The starting design is a nanobody (VHH) directed at a bacterial addiction module antidote protein. Every structure here is computed, and every change in binding is a prediction rather than a measurement.

Target sequence: MKATKPFDEMVIQMYRDDPALAAEMLNACLKDGNTEEFLLALRHVTKAFGGMPEVARATGLHEKTLYKSLSGKGNPNLKTLIGVAGAMGMRIALVPAEKQHDHQP

Starting design: QVQLVESGGGLVQAGGSLRLSCAASGRTSSLRITAWFRQAPGKEREFVAAVIFRTVTEYADSVKGRFTISRDNAKNTVFLQMNSLKPEDTAVYYCAATASLRDASDPEDYTYWGQGTQVTVSS

Modelled complex:
């Protein structure tokens, strides 16, 4: 199958032009529990905002470790996630779950 | 689970216009790409146009300038305005959607498909 490099470049540029859209994508993936798409979005965001070298410098991790952690079956640690968010000018925060109903009596 | 329903196909003279609609229902909030593909008899399914996120669009070279894809986010509906139709545009047109942001033009990346609507352009 043909490589999708032109599409990836379009997505990367879309995130550069609108970092809020990158955050929206990442948050949507987390909300849906879609880890494969989350990792793909992380790779796009990383490339949009300085690439693996910048995230490596910010986190103190080796580039090779970062590359593997963001691969299709990777499991990035919290430090990596914080580093990628920081590169795009964002921070990670926890929010209450949706549908804040009445308390149970 | 998402259902897609196409409408607007039909028979039209060369040079004419048609507007296709794709109404999405179900768990649509996770969809990232909605696209149109088409398949003529004896040919492979080919990419026509896609809407990525809210406003970004991509087109096959063969339809640029003649076809316009648009989205009504409030109604979960995507439209394909087809102008200056040619006999070569004759095909079954399929609406497709995916939560993946991988490749708008590859039908294998699409999870949900409509049943298709026939467009026939006579000379």
């Amino acid at each position: 199958m043909k490589a999708t490099k032109p599409f990836d470049e379009m997505v990367i540029q879309m995130y550069r032009d609108d970092p809020a859209l990158a955050a929206e994508m990442l948050n949507a993936c987390l909300k849906d529990g879609n880890t494969e798409e989350f990792l793909l979005a992380l790779r796009h965001v990383t490339k949009a905002f300085g690439g693996m070298p910048e995230v490596a410098r910010a986190t103190g991790l080796h580039e090779k470790t970062l590359y593997k952690s963001l691969s299709g079956k990777g499991n990035p640690n919290l430090k990596t996630l914080i580093g990628v968010a920081g590169a795009m000018g964002m921070r990670i925060a926890l929010v209450p779950a949706e549908k804040q109903h009445d308390h149970q009596p | 689970q998402v259902q897609l329903v196409e409408s607007g196909g039909g028979l039209v003279q060369a040079g004419g216009s048609l507007r296709l609609s794709c109404a999405a229902s179900g768990r649509t909030s996770s969809l990232r790409i909605t696209a149109w593909f088409r398949q003529a008899p004896g040919k492979e399914r080919e990419f026509v146009a896609a809407v990525i996120f809210r406003t970004v669009t991509e087109y096959a070279d063969s339809v640029k300038g003649r076809f316009t894809i648009s989205r009504d986010n409030a109604k979960n509906t995507v439209f394909l305005q087809m102008n200056s139709l040619k006999p070569e545009d004759t095909a079954v047109y399929y609406c497709a959607a995916t939560a993946s942001l991988r490749d708008a033009s590859d039908p294998e990346d699409y999870t949900y498909w409509g049943q298709g609507t026939q467009v026939t352009v006579s000379s």

Residues are numbered sequentially along each chain, without an antibody numbering scheme.

The binder sits on a mostly helical, largely hydrophobic surface. In CDR2, Ile52 rests on target Phe7, Phe53 covers target Met14, Leu21 and Met25, Val56 lies against target Met10 and Met14, and Arg54 forms a salt bridge with target Glu24. In CDR3, Leu101 and Ala104 also meet target Phe7, while Ser100, the Leu101 backbone and Arg102 converge on target Glu37. CDR1 contributes Arg32, which leans on target Met25. Each design below is made from, and compared with, the parent sequence, meaning the best one so far.

## Design 1: S30V+L101N

The S30V+L101N variant shows greatly reduced predicted binding. In the parent, Ser30 only grazes target Asp32, whereas Leu101 lies on target Phe7 and Val11. The variant has no reliable pose. A polar amide in that greasy spot is a plausible cause, though the edits are not tested separately.

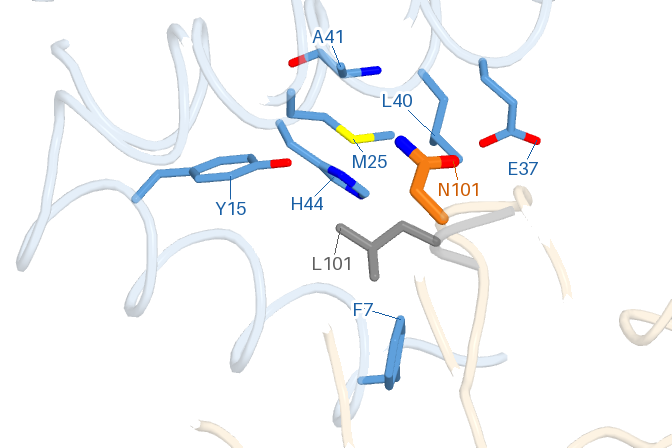
L101N near target Phe7, Met25 and Glu37, overlaid on the parent pose, with the old side chain gray, the new one orange and target residues blue. Only one of the repeated predictions is pictured each time, with dashes for its possible hydrogen bonds; the text counts only contacts that most of the models share.

## Design 2: R32D+R102H

In the model, R32D+R102H appears to compromise binding, and the binder cannot be placed with confidence. Arg32 had rested on target Met25, and Arg102 had paired with target Glu37 and lain against Leu40. Trading two long cations for an acid and a mostly neutral ring probably suits this acid-bearing area poorly.

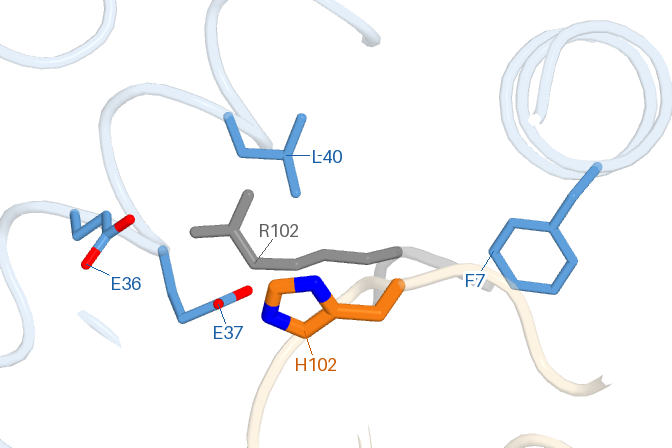
R102H overlaid on the parent pose, near target Glu36, Glu37 and Leu40.

## Design 3: S30Y+L101V

For S30Y+L101V, predicted binding is down, again without a dependable pose. Valine keeps position 101 hydrophobic but may be too short to cover target Phe7 and Val11 as leucine does. The bulky tyrosine replacing Ser30, near target Asp32, could also be responsible.

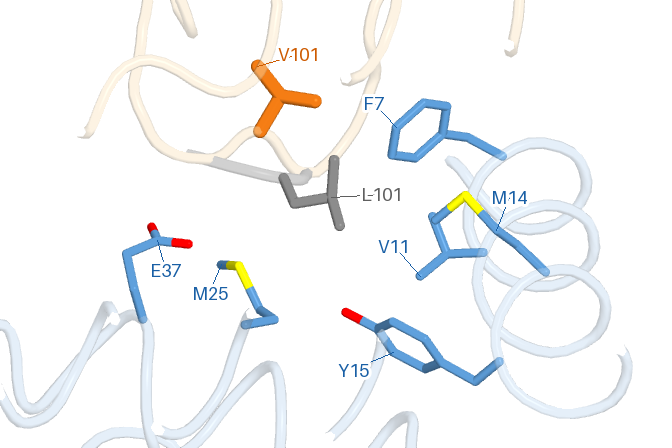
L101V overlaid on the parent pose, near target Phe7, Val11 and Met25.

## Design 4: I52P+L101M

With I52P+L101M installed, the binder is expected to be far inferior. Both original side chains touch target Phe7, and no convincing pose emerges once they are replaced. Methionine stays hydrophobic, while proline removes a backbone NH and may distort CDR2, but this pair alone cannot assign the blame.

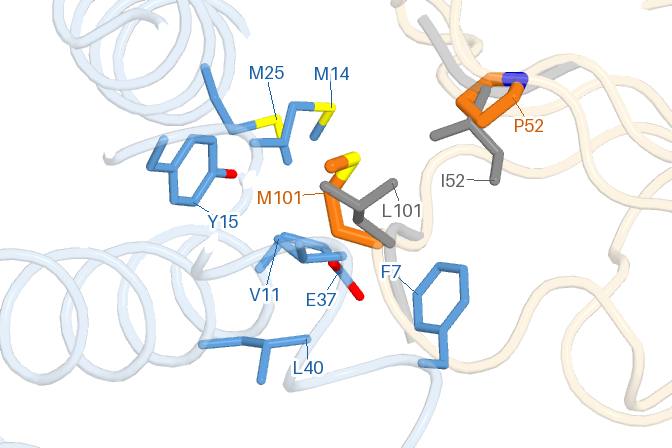
I52P and L101M overlaid on the parent pose, around target Phe7, Val11 and Met14.

## Design 5: S100N+R102V

The S100N+R102V variant shows sharply reduced predicted binding, and its placement is uncertain. Ser100 had hydrogen bonded to target Glu37, and Arg102 had formed a salt bridge with it. Valine cannot pair with that charge and asparagine changes the donor geometry, so the grip on Glu37 probably suffers.

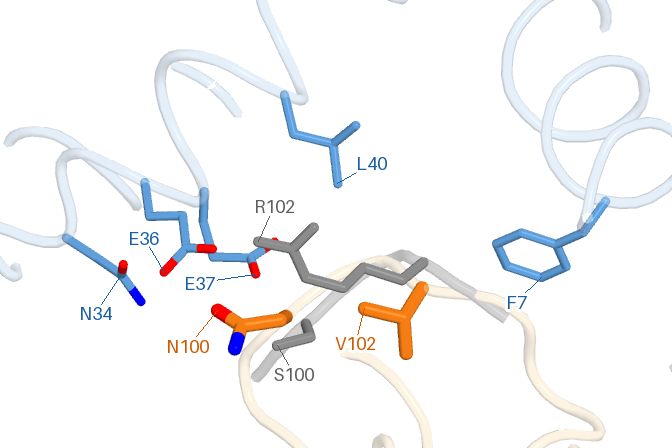
S100N and R102V overlaid on the parent pose, near target Asn34, Glu37 and Leu40.

## Design 6: I33F+I52Q

By prediction, I33F+I52Q compromises binding. In the parent, Ile33 brushes target Phe7 and Ile52 sits against it. The variant gives no trustworthy pose, so crowding by the new ring and the polarity of glutamine both remain possible explanations.

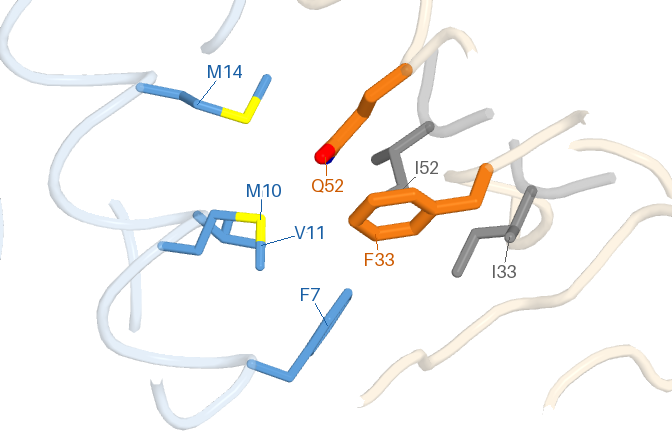
I33F and I52Q near target Phe7, Met10, Val11 and Met14.

## Design 7: L101M

The call for L101M alone is that predicted binding is up. Met101 keeps leucine's contacts with target Phe7 and Val11 and the backbone hydrogen bond to Glu37, and it also reaches target Met25. A longer, flexible chain seems to fill this hydrophobic patch better. In CDR2, Phe53 gains contact with target Glu24, and Arg54 with target Leu21.

This becomes the parent sequence. It also points to I52P as the liability in design 4.

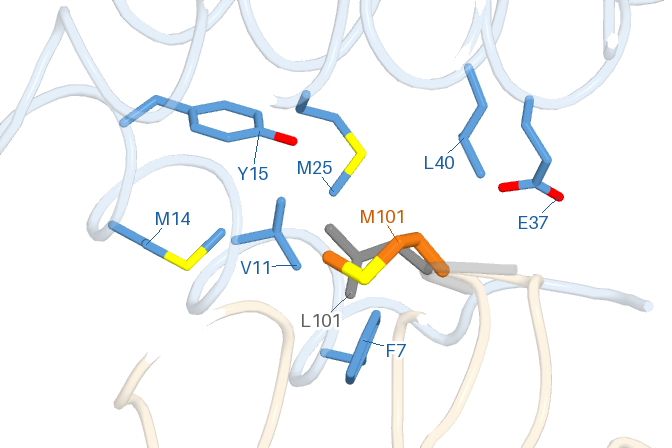
L101M among target Phe7, Val11, Met25 and Glu37.

## Design 8: I52V+F53P

With I52V+F53P, the binder is predicted to be inferior. Val52 still meets target Phe7 and Met10, but Pro53 keeps only target Leu21, giving up phenylalanine's contacts with Met14, Glu24 and Met25. Arg54 gains a salt bridge to target Asp18, while Arg32 loses one to target Asp32 and Val56 leaves target Met14. Thinner coverage of the methionines may explain the decline.

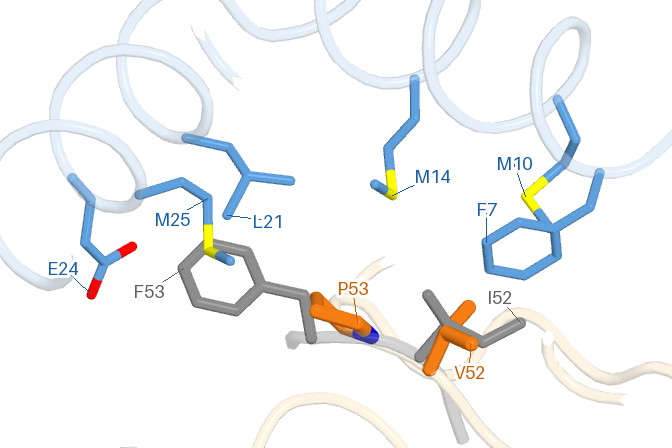
I52V and F53P near target Phe7, Met14, Leu21 and Met25.

## Design 9: F53P+V56Y

The F53P+V56Y variant shows essentially unchanged predicted binding. The pose shifts, with Pro53 touching target Leu21 and Met25 but not Met14 or Glu24. Tyr56 covers target Met10 and Met14 as valine did, and Arg54 picks up target Asp18. The larger residue at 56 may offset the smaller one at 53. The parent stays as it is.

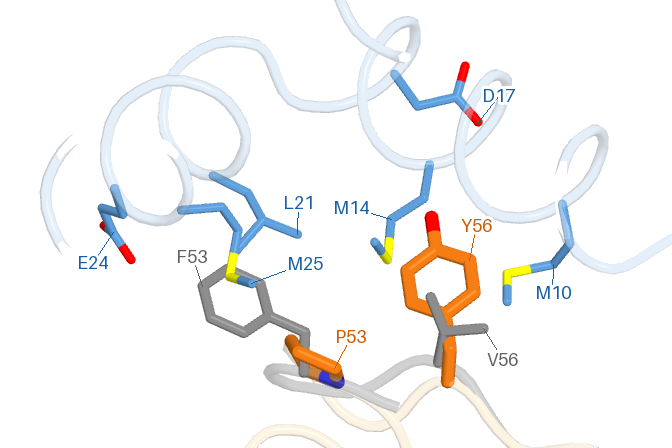
F53P and V56Y near target Met10, Met14, Leu21 and Met25.

## Design 10: S29L+T111P

In the model, S29L+T111P appears to weaken binding. Neither position makes lasting contact with the target before or after, so the contacts do not explain the result. An effect on loop shape is possible.

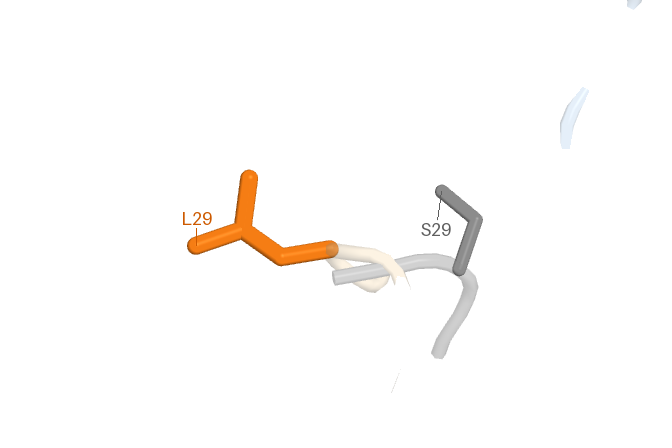
S29L, with the parent overlaid on the new pose and no target residue near enough to draw.

## Design 11: R27G+D103Y

For R27G+D103Y, computed binding is down. Gly27 loses arginine's faint contact with target Gln104. Asp103 had skimmed target Thr4 and Phe7, and the tyrosine only skims Phe7, so its ring adds little packing. Binder Glu58 gains contact with target Met10. These small changes do not clearly account for the drop.

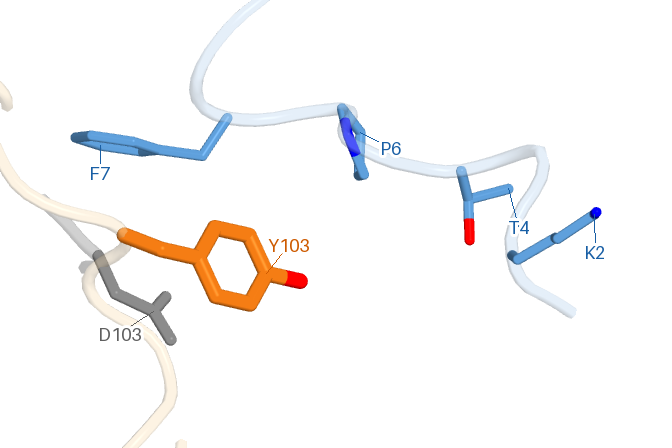
D103Y near target Lys2, Thr4, Pro6 and Phe7.

## Design 12: V56Y+A104G

With V56Y+A104G installed, the binder is expected to be superior. Tyr56 takes over valine's place on target Met10 and Met14, while Gly104 retains only a trace of alanine's contact with target Phe7. The pose shifts, and Phe53 extends to target Ala28. The broad ring may suit the methionines, and glycine may let CDR3 settle, but neither edit is isolated here. Both pass into the parent sequence.

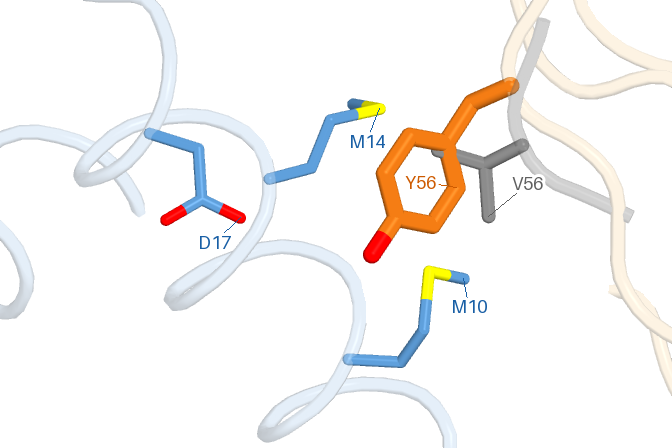
V56Y beside target Met10, Met14 and Asp17.

## Design 13: I52M+S100M

The I52M+S100M variant shows much weaker predicted binding and no well-defined pose. Ile52 now bridges target Phe7, Met10 and Met14, where its compact, branched shape may matter. Methionine at 100 also cannot replace serine's hydrogen bond to target Glu37. Either edit could be at fault.

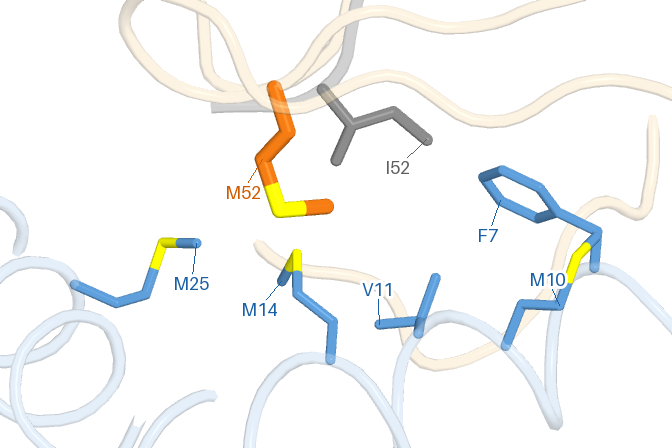
I52M near target Phe7, Met10, Met14 and Met25.

## Design 14: I33V

According to the prediction, I33V compromises binding. Ile33 packs against target Phe7 in the current parent, and valine, one carbon shorter, hardly reaches it. Binder Glu58 gains contact with target Met10, which apparently does not make up for the looser fit around Phe7.

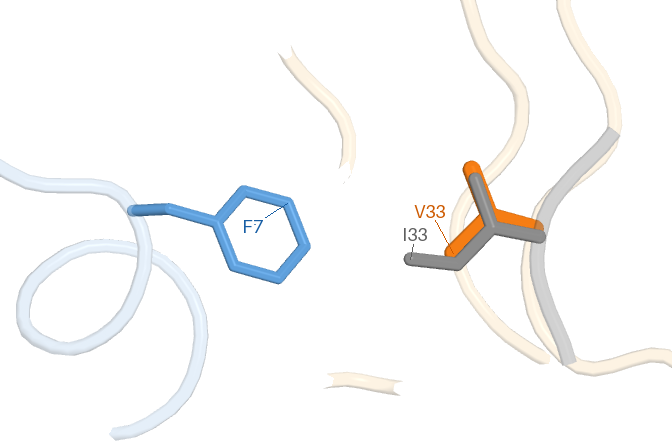
I33V beside target Phe7.

## Design 15: I33V+S105T

The call for I33V+S105T is that predicted binding is up. Val33 again has only a glancing contact with target Phe7. But where Ser105 merely brushed that ring, Thr105 rests on both it and target Met10. Elsewhere, framework Phe47 meets target Thr4, Phe53 gains contact with target Met14, and Tyr56 hydrogen bonds to target Asp17.

S105T is the only difference from design 14, so it earns the credit, probably because its extra methyl group fills space beside Phe7. Both edits are carried forward.

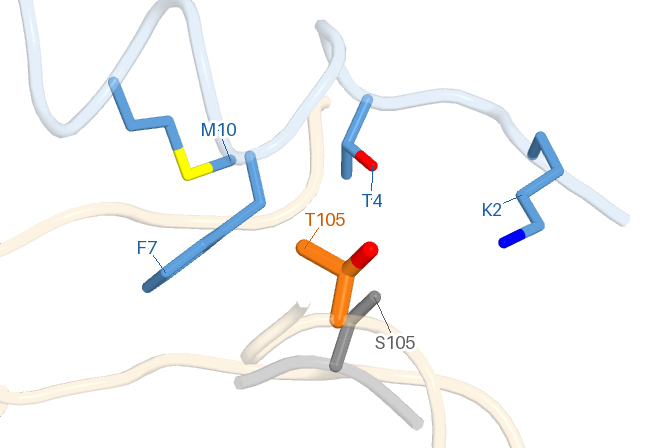
S105T near target Thr4, Phe7 and Met10.

## Design 16: Y56V

With Y56V restoring the original residue, the binder is predicted to be far inferior. Tyr56 lies on target Met14 and Asp17 and hydrogen bonds to the latter, whereas valine keeps only Met14. Three framework and CDR2 contacts near the target's N-terminus also disappear: Phe47 with target Thr4, the Glu58 salt bridge to target Lys5, and the Asp61 backbone hydrogen bond to target Ala3. In this background, tyrosine seems to steady the wider pose.

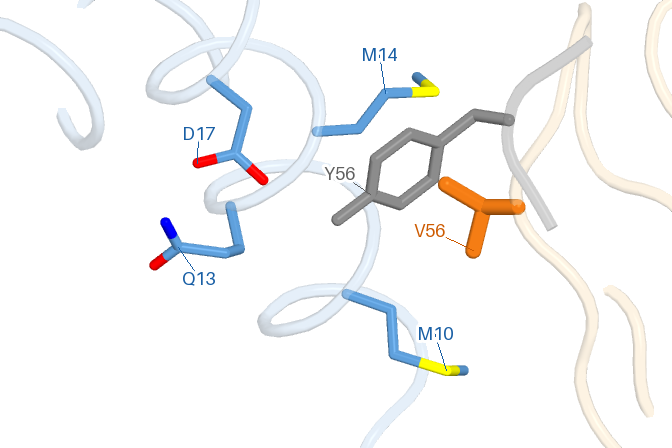
Y56V near target Met10, Gln13, Met14 and Asp17.

## Design 17: I52Y+E58M

The I52Y+E58M variant shows greatly reduced predicted binding. Tyr52 keeps target Phe7 and Met10 but loses Met14. Met58 stays on target Met10 but cannot form glutamate's salt bridge with target Lys5. Despite some new packing by Tyr56 and Asp103, Phe53 leaves target Met14, Phe47 leaves target Thr4, and Tyr56 loses its hydrogen bond to target Asp17. Extra bulk and lost charge may both contribute.

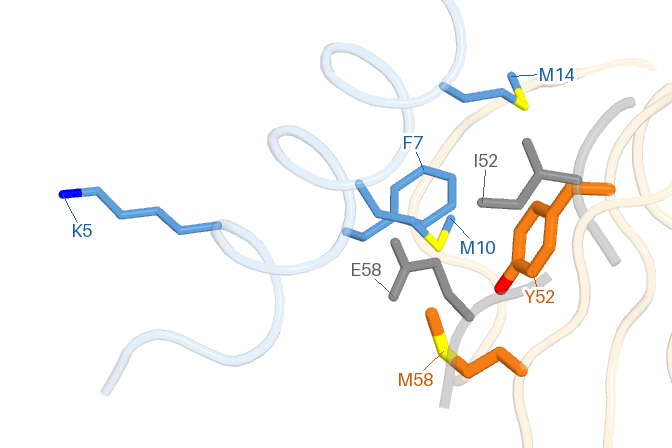
I52Y and E58M near target Lys5, Phe7, Met10 and Met14.

## Final design and target preferences

The best overall is design 15, which carries I33V+V56Y+L101M+A104G+S105T. It is predicted to bind far better than the start, with a confidently modelled interface.

Final sequence: QVQLVESGGGLVQAGGSLRLSCAASGRTSSLRVTAWFRQAPGKEREFVAAVIFRTYTEYADSVKGRFTISRDNAKNTVFLQMNSLKPEDTAVYYCAATASMRDGTDPEDYTYWGQGTQVTVSS

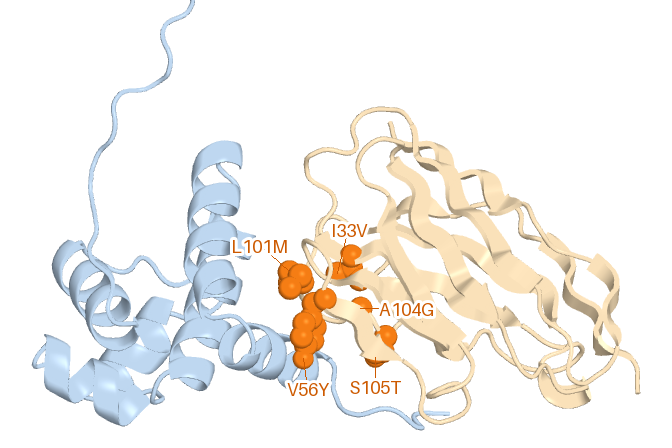
The final complex, with the target pale blue, the binder pale orange and side chains that differ from the start as orange spheres.

The predictions favor close coverage of the hydrophobic surface formed by target Phe7, Met10, Val11, Met14, Leu21 and Met25. On the binder, that means a branched isoleucine at 52, a phenylalanine ring at 53, a long, flexible methionine at 101 and a threonine at 105. Position 56 does best with tyrosine, which can both lie on target Met14 and hydrogen bond to Asp17.

Around this core, the favored design matches the target's charges. Binder Arg32 pairs with target Asp32, Arg54 with target Glu24 and Glu58 with target Lys5, while Ser100 and the backbone at 101 hydrogen bond to target Glu37.

The predictions argue against reverting Tyr56 to valine or shortening Ile33 on its own. Designs that replace Ile52, Ser100 or Arg102, or put asparagine or valine at 101, also fare worse, although each carries a second edit that may share the blame.